A helical minibinder against YedF, one candidate at a time

The starting design was a helical minibinder of 94 residues that lay with its second and third helices against the target, the sulfurtransferase-like selenium metabolism protein YedF from Syntrophothermus. All structures and outcomes here come from computation, and no affinity was measured.

Target sequence: MERIVDARDLSGVLTPSLSPVEQAVLLVTGRTLGRGEEDLGKKLMRSFLFNLSQREGVVKTIVLINSGVLLAIEGSDVVEYLMTLERSGVEVLSCNACLDYYRVREKLMVGTVTNMYNVIDLLANAYKVITV

Starting design: DEEEEEKLRRMFVLVERMLKKAKELARKNPDYPKEAERIIKLFLVILKRIKKGKVDIGQVERNIKYILRKNPLQEDYRKLLEEFLEEAKEIKDA

The predicted pose of the binder on its target:
């Protein structure tokens, strides 16, 4: 089956799965995926991050805020998934005020620290934001 | 402050040397391409943080110790990470 080509395709831009401009910023607002039962939400977040770590090019940046910063500290059951994502080129960012609230700054295992000003800038300039 | 800048400079030199060693190991022994890629990408991440002024030596040490504990590595790559840890500790404690 032949693909139909239009004038935009003639620009010389070639896109494999997702170009860097199409890759999402993932905003993680807590340690659980969704609202409801905490145990289920933790299992869902683990499953989400595992599957995300197996797929390159979906996200370019992961921003962790609120209890989401707890995913990136020592003892977290998802830290390996975040490390895999970081090695593949994904920038992982943890909110400084959140790390301070939980008193876990010295336990940060993956990524770097950011602040709310930078988070707003990232979200405002993102092609796509996925919030979980 | 002046000592923190010196530590960053020393970390930069260390990470660049480790990256060169990792690339040479990959060339000499191509039987472990996934391990080579993992280790090279690790040092590239650290180097990127240093260039942005965002490196935390303690975090880097925790990360490397985690990798050594949880992953069976080919001996040359294991020794490379152990060498890095020794030198990074000397920089941090200086």

On binder helix 2, R38 and R49 formed salt bridges with target E80 and E86, and K52 with target E91, while K41 and V45 rested on target R87 and E86. On helix 3, Q59, R62 and N63 hydrogen-bonded to the target backbone between E106 and G111, and Y66 and I67 lay against target M83. Each candidate was made from the best design so far and compared with it.

Binding was evaluated for Q59→S with N63→Y, which together were predicted to hurt it. Binder Q59 and N63 had hydrogen-bonded to the backbone of target G111 and M109, and the candidate could not be placed with confidence. Serine may have been too short, or tyrosine too bulky. Both were discarded.

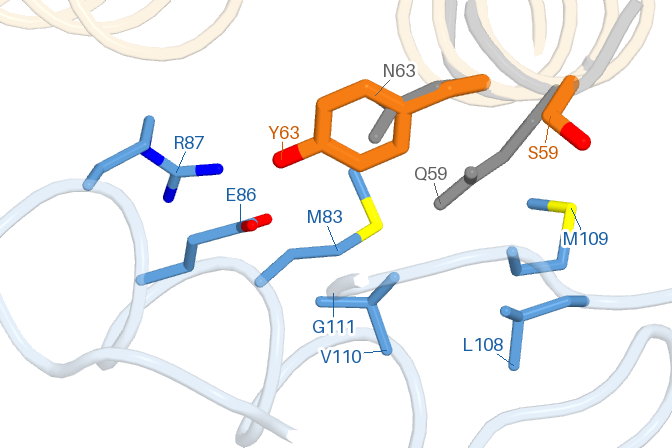
Q59→S and N63→Y overlaid on the earlier pose near target M109 and G111, with old side chains gray, new ones orange and target residues blue. Throughout, dashed lines are the polar contacts of just the one model drawn; the discussion ignores those that don't recur across predictions.

Against the target, the candidate with R49→H and R62→W was predicted to perform worse than the starting design. Binder R49 had paired with target E86, and R62 had hydrogen-bonded to the backbone of target E106 and L108. No reliable pose emerged. Histidine is short and mostly uncharged, and tryptophan lacks arginine's flexible reach, so either could have been responsible.

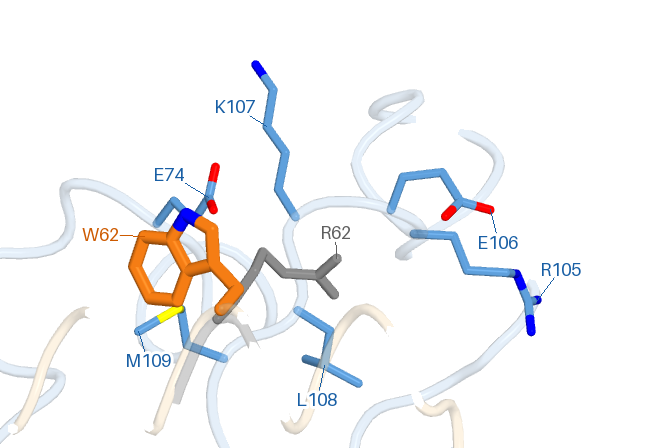
R62→W overlaid on the earlier pose beside target E106, K107 and L108.

The affinity of the K41→M candidate was estimated to be lower than that of the starting design. Binder K41 had lain against target R87, and with methionine the placement became uncertain. Removing a positive charge beside an arginine might seem harmless, and the contacts did not explain the loss.

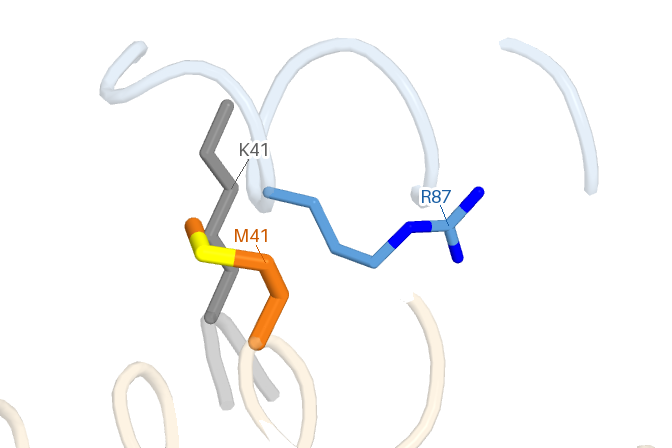
K41→M beside target R87.

Next came N63→Q, a probable large improvement. Binder Q63 kept the hydrogen bond to the backbone of target M109, and also packed against target M83 and hydrogen-bonded to target E86. Glutamine has the same amide as asparagine on a chain one carbon longer, which plausibly let it span both parts of the site. Binder R49 and Q59 also gained contacts, with target G111 and the L108 backbone respectively. This became the best design so far.

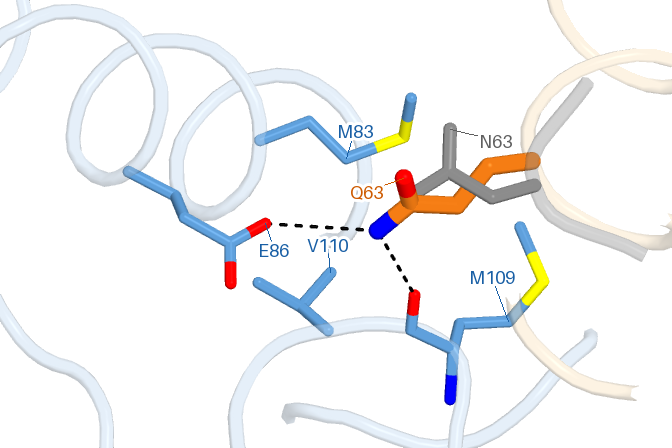
N63→Q among target M83, E86, M109 and V110.

Within the binder, F12→L and R38→M together increased the predicted affinity. Position 12, on helix 1, had no lasting target contact in either form. Binder R38, no longer paired with target E80, had held its positive charge close to target R87. Methionine kept the packing there without the repulsion, a likely explanation, although it was not tested alone. Both mutations were kept.

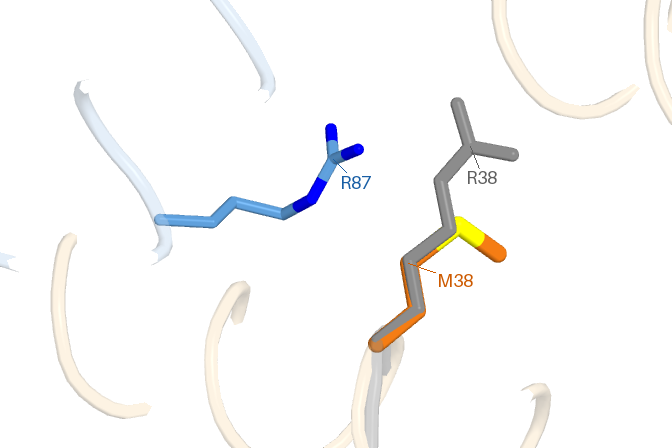
R38→M beside target R87, with the old binder overlaid on the new pose.

R62→Y with Y66→F was predicted to hurt binding badly. Binder R62 had gripped the backbone of target E106 and L108, while Y66 had covered target V79, E80, M83 and M109. The candidate had no dependable pose. Replacing arginine with a ring was the more drastic change, since phenylalanine lacks only tyrosine's hydroxyl, but this pair could not apportion the blame.

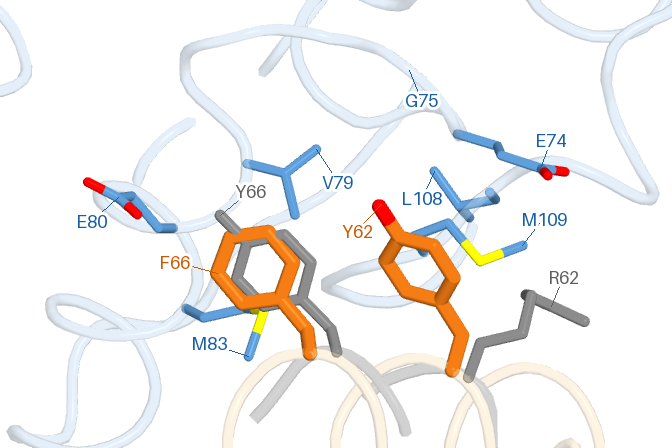
R62→Y and Y66→F near target V79, E80, M83, L108 and M109.

The candidate carrying V13→K, L42→M and K54→L was predicted to perform better than the best design so far. Binder position 13 stayed off the target, and M42 only grazed target R87, as leucine had. In the binder loop after helix 2, L54 began to brush target T112, where lysine had made no lasting contact. Such small differences did not clearly explain the gain. All three were carried forward.

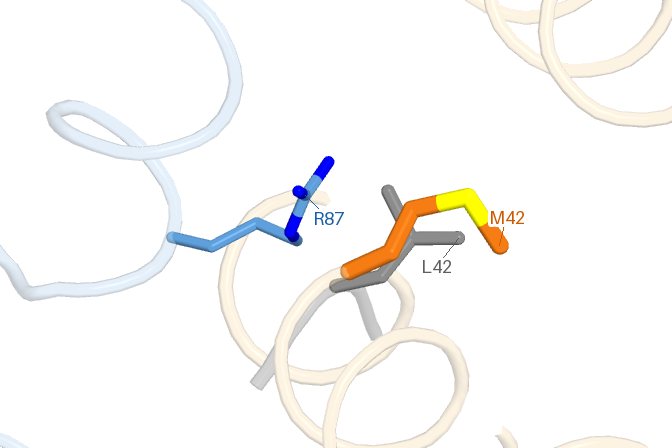
L42→M near target R87.

With R62→W and Q63→R, affinity was estimated to be far below that of the best design so far. These binder positions had anchored helix 3 to the backbone of target E106, L108 and M109, and the model could no longer settle on a pose. Arginine at 63 might in principle have paired with target E86, but two larger side chains may have crowded this stretch.

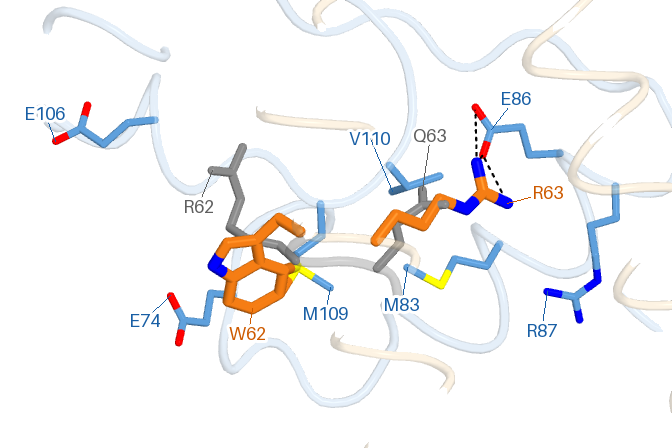
R62→W and Q63→R near target M83, E86, E106 and M109.

L44→G with R62→M was a probable large impairment. Binder M62 still packed on target K107 and M109 and reached target E74, but the backbone hydrogen bonds were gone, as a methionine side chain cannot donate them. Binder Q59 also lost its packing on target V110. Position 44 had no lasting target contact, though glycine could have destabilized helix 2, so the loss had two plausible sources.

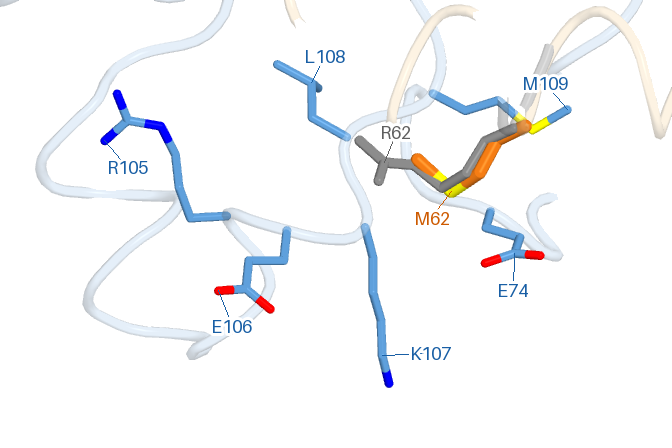
R62→M among target E74, E106, K107, L108 and M109.

The A26→G mutation left the predicted affinity about the same. Neither residue at this position on binder helix 1 made steady contact with the target, and any cost to the helix did not show. Alanine stayed.

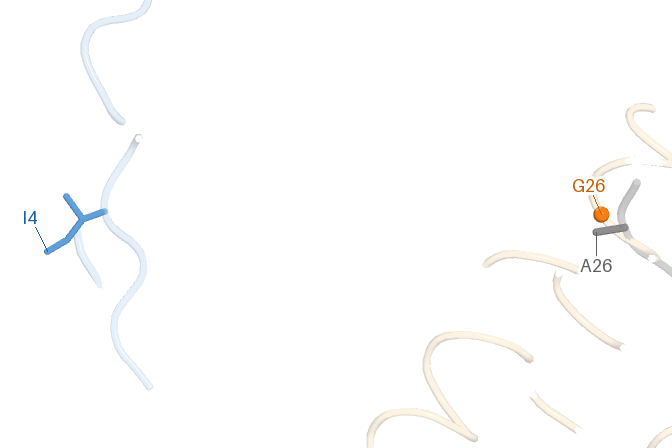
A26→G, with target I4 drawn.

Binding was next evaluated for V45→W, R49→H and R62→D, which were predicted to hurt it severely. Binder V45 and R49 had both engaged target E86, and R62 had held the target loop. No trustworthy pose was found. The set added bulk, removed a salt-bridge partner and put a negative charge where backbone carbonyls favor a donor, and any of these could have contributed.

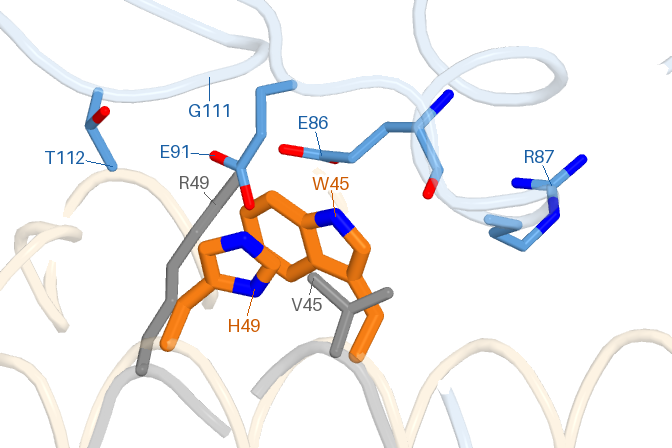
V45→W and R49→H overlaid on the earlier pose near target E86, R87 and T112.

The L19→R, Y66→A and K70→Q candidate was predicted to perform far worse than the best design so far. Its position on the target was unresolved. Of the three binder residues, only Y66 had made steady contact, so losing its ring over target M83 and M109 was the most direct explanation. Arginine in place of a helix 1 leucine might also have disturbed the fold.

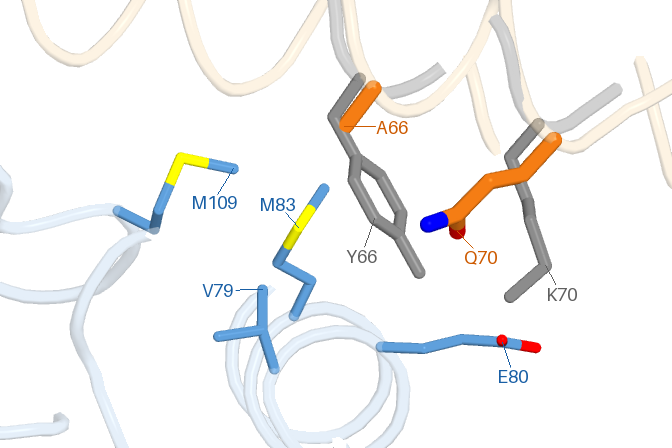
Y66→A and K70→Q near target V79, E80, M83 and M109.

For R49→K, Y66→F and N71→Y, the estimated affinity was higher than that of the best design so far. Binder K49 preserved the salt bridge with target E86, and F66 still covered target E80, M83 and M109. Y71, in the loop after helix 3, hydrogen-bonded to target E80, which asparagine had not reached. Binder L54 settled onto target T112 and K70 now paired with target E80, although Q63 lost its bond to target E86. The added contacts may have outweighed that loss, and all three mutations were kept. Phenylalanine was evidently tolerated at 66, which pointed to R62→Y in the earlier pairing.

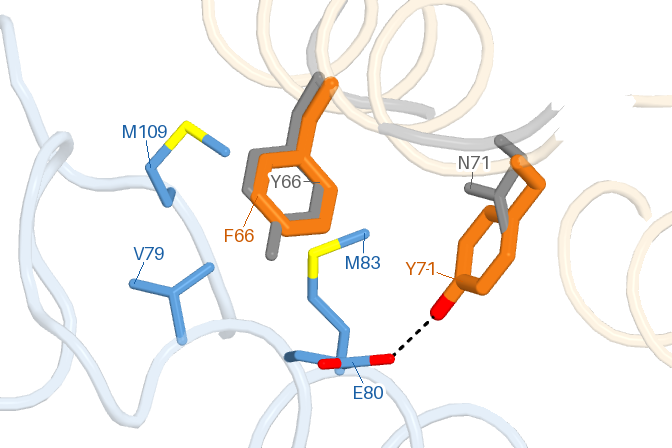
Y66→F and N71→Y near target V79, E80, M83 and M109.

V45→R with Q63→S amounted to a probable large impairment. Binder R45 still packed on target E86 and added a hydrogen bond to the backbone of target V90. However, S63 hardly reached target M83 and M109 and lost the bond to the M109 backbone. Serine was probably too short, and the new bond elsewhere did not rescue the candidate.

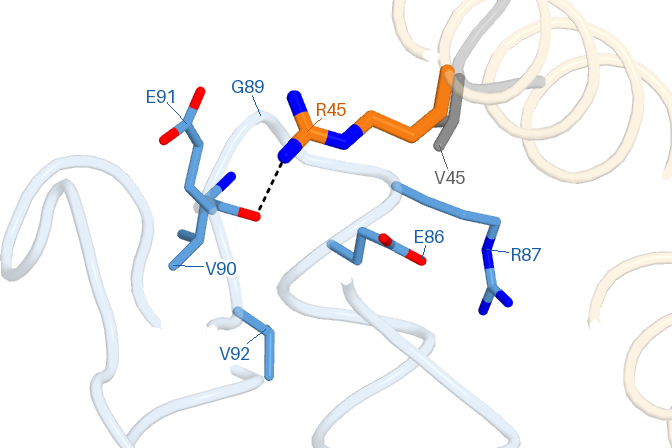
V45→R near target E86, R87 and V90.

Together, L54→I, F66→L and K70→T sharply decreased the predicted affinity. Binder I54 still packed on target T112, but L66 touched only target M109, giving up E80 and M83. Binder T70 traded the salt bridge with target E80 for a hydrogen bond, and Y71 lost its own bond to that glutamate. Both the smaller side chain at 66 and the weaker hold on target E80 could have mattered.

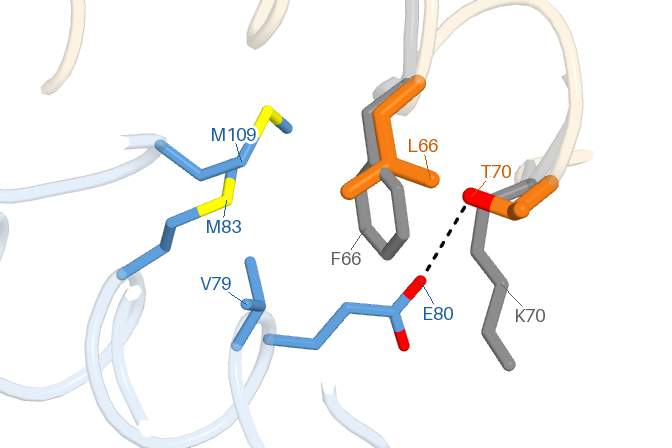
F66→L and K70→T near target E80, M83 and M109.

Binding was evaluated for L44→K alone, which was predicted to hurt it. Neither residue at binder position 44 made lasting contact with the target, so the interface offered no explanation. Leucine may have supported the binder's own packing, which would also fit the earlier result with glycine.

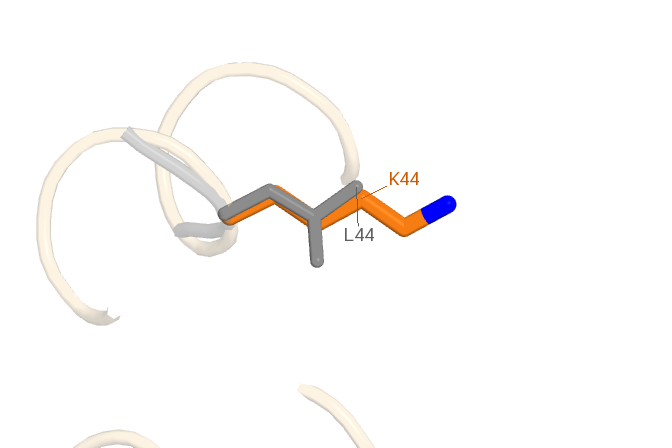
L44→K, with no target residue close enough to be drawn.

The R62→M, I67→E and K70→R candidate was predicted to perform worse than the best design so far. Binder M62 again packed without the backbone hydrogen bonds. Binder E67 gained a salt bridge with target R87 but gave up isoleucine's packing on target M83. Binder R70 kept the pairing with target E80, while Y71 lost its bond there. The new charge pair apparently did not cover these losses.

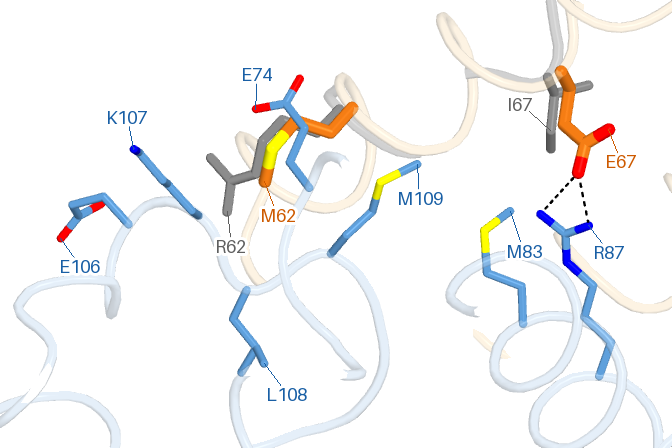
R62→M and I67→E near target M83, R87, E106 and L108.

The affinity of the E35→Q candidate was estimated to be close to that of the best design so far. This position on binder helix 2 had no steady target contact with or without its charge, and glutamate stayed.

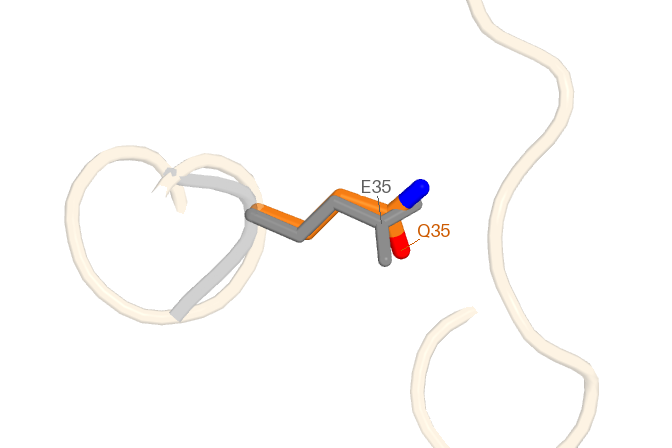
E35→Q, with no target residue close enough to be drawn.

The best design overall was the one completed by R49→K, Y66→F and N71→Y, which also carried N63→Q, F12→L, R38→M, V13→K, L42→M and K54→L. It was predicted to bind far better than the starting design, with a confidently modelled interface.

Final design: DEEEEEKLRRMLKLVERMLKKAKELARKNPDYPKEAEMIIKMFLVILKKIKKGLVDIGQVERQIKFILRKYPLQEDYRKLLEEFLEEAKEIKDA

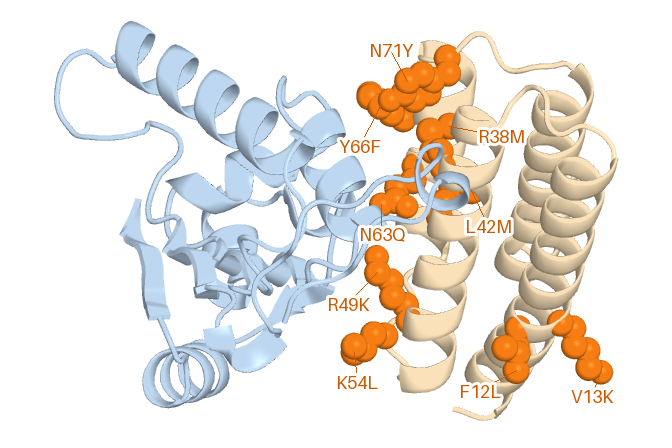
The final complex, with the target pale blue, the binder pale orange and side chains that differ from the start as orange spheres.

The predictions favored a binder that held the backbone of target E106 to G111 with long hydrogen-bond donors, namely Q59, R62 and Q63. Glutamine at 63 was the one gain traced to a single mutation, and every candidate replacing R62 fared worse, though always alongside other changes. Over target M83 and M109, they favored an aromatic ring at binder 66 with hydrophobic I67 beside it. Target E86 suited a long positive side chain at binder 49, and target E80 suited binder K70 and Y71. Beside target R87, the preferred design had neutral M38 but retained K41, while binder V45 and L54 packed on target E86 and T112.

The predictions argued against rings, methionine or aspartate at binder 62, much shorter or bulkier residues at 63, and small or aliphatic residues at 66, all on the evidence of combined mutations. They also disfavored methionine at binder 41 and the loss of L44, even though that leucine made no steady contact with the target.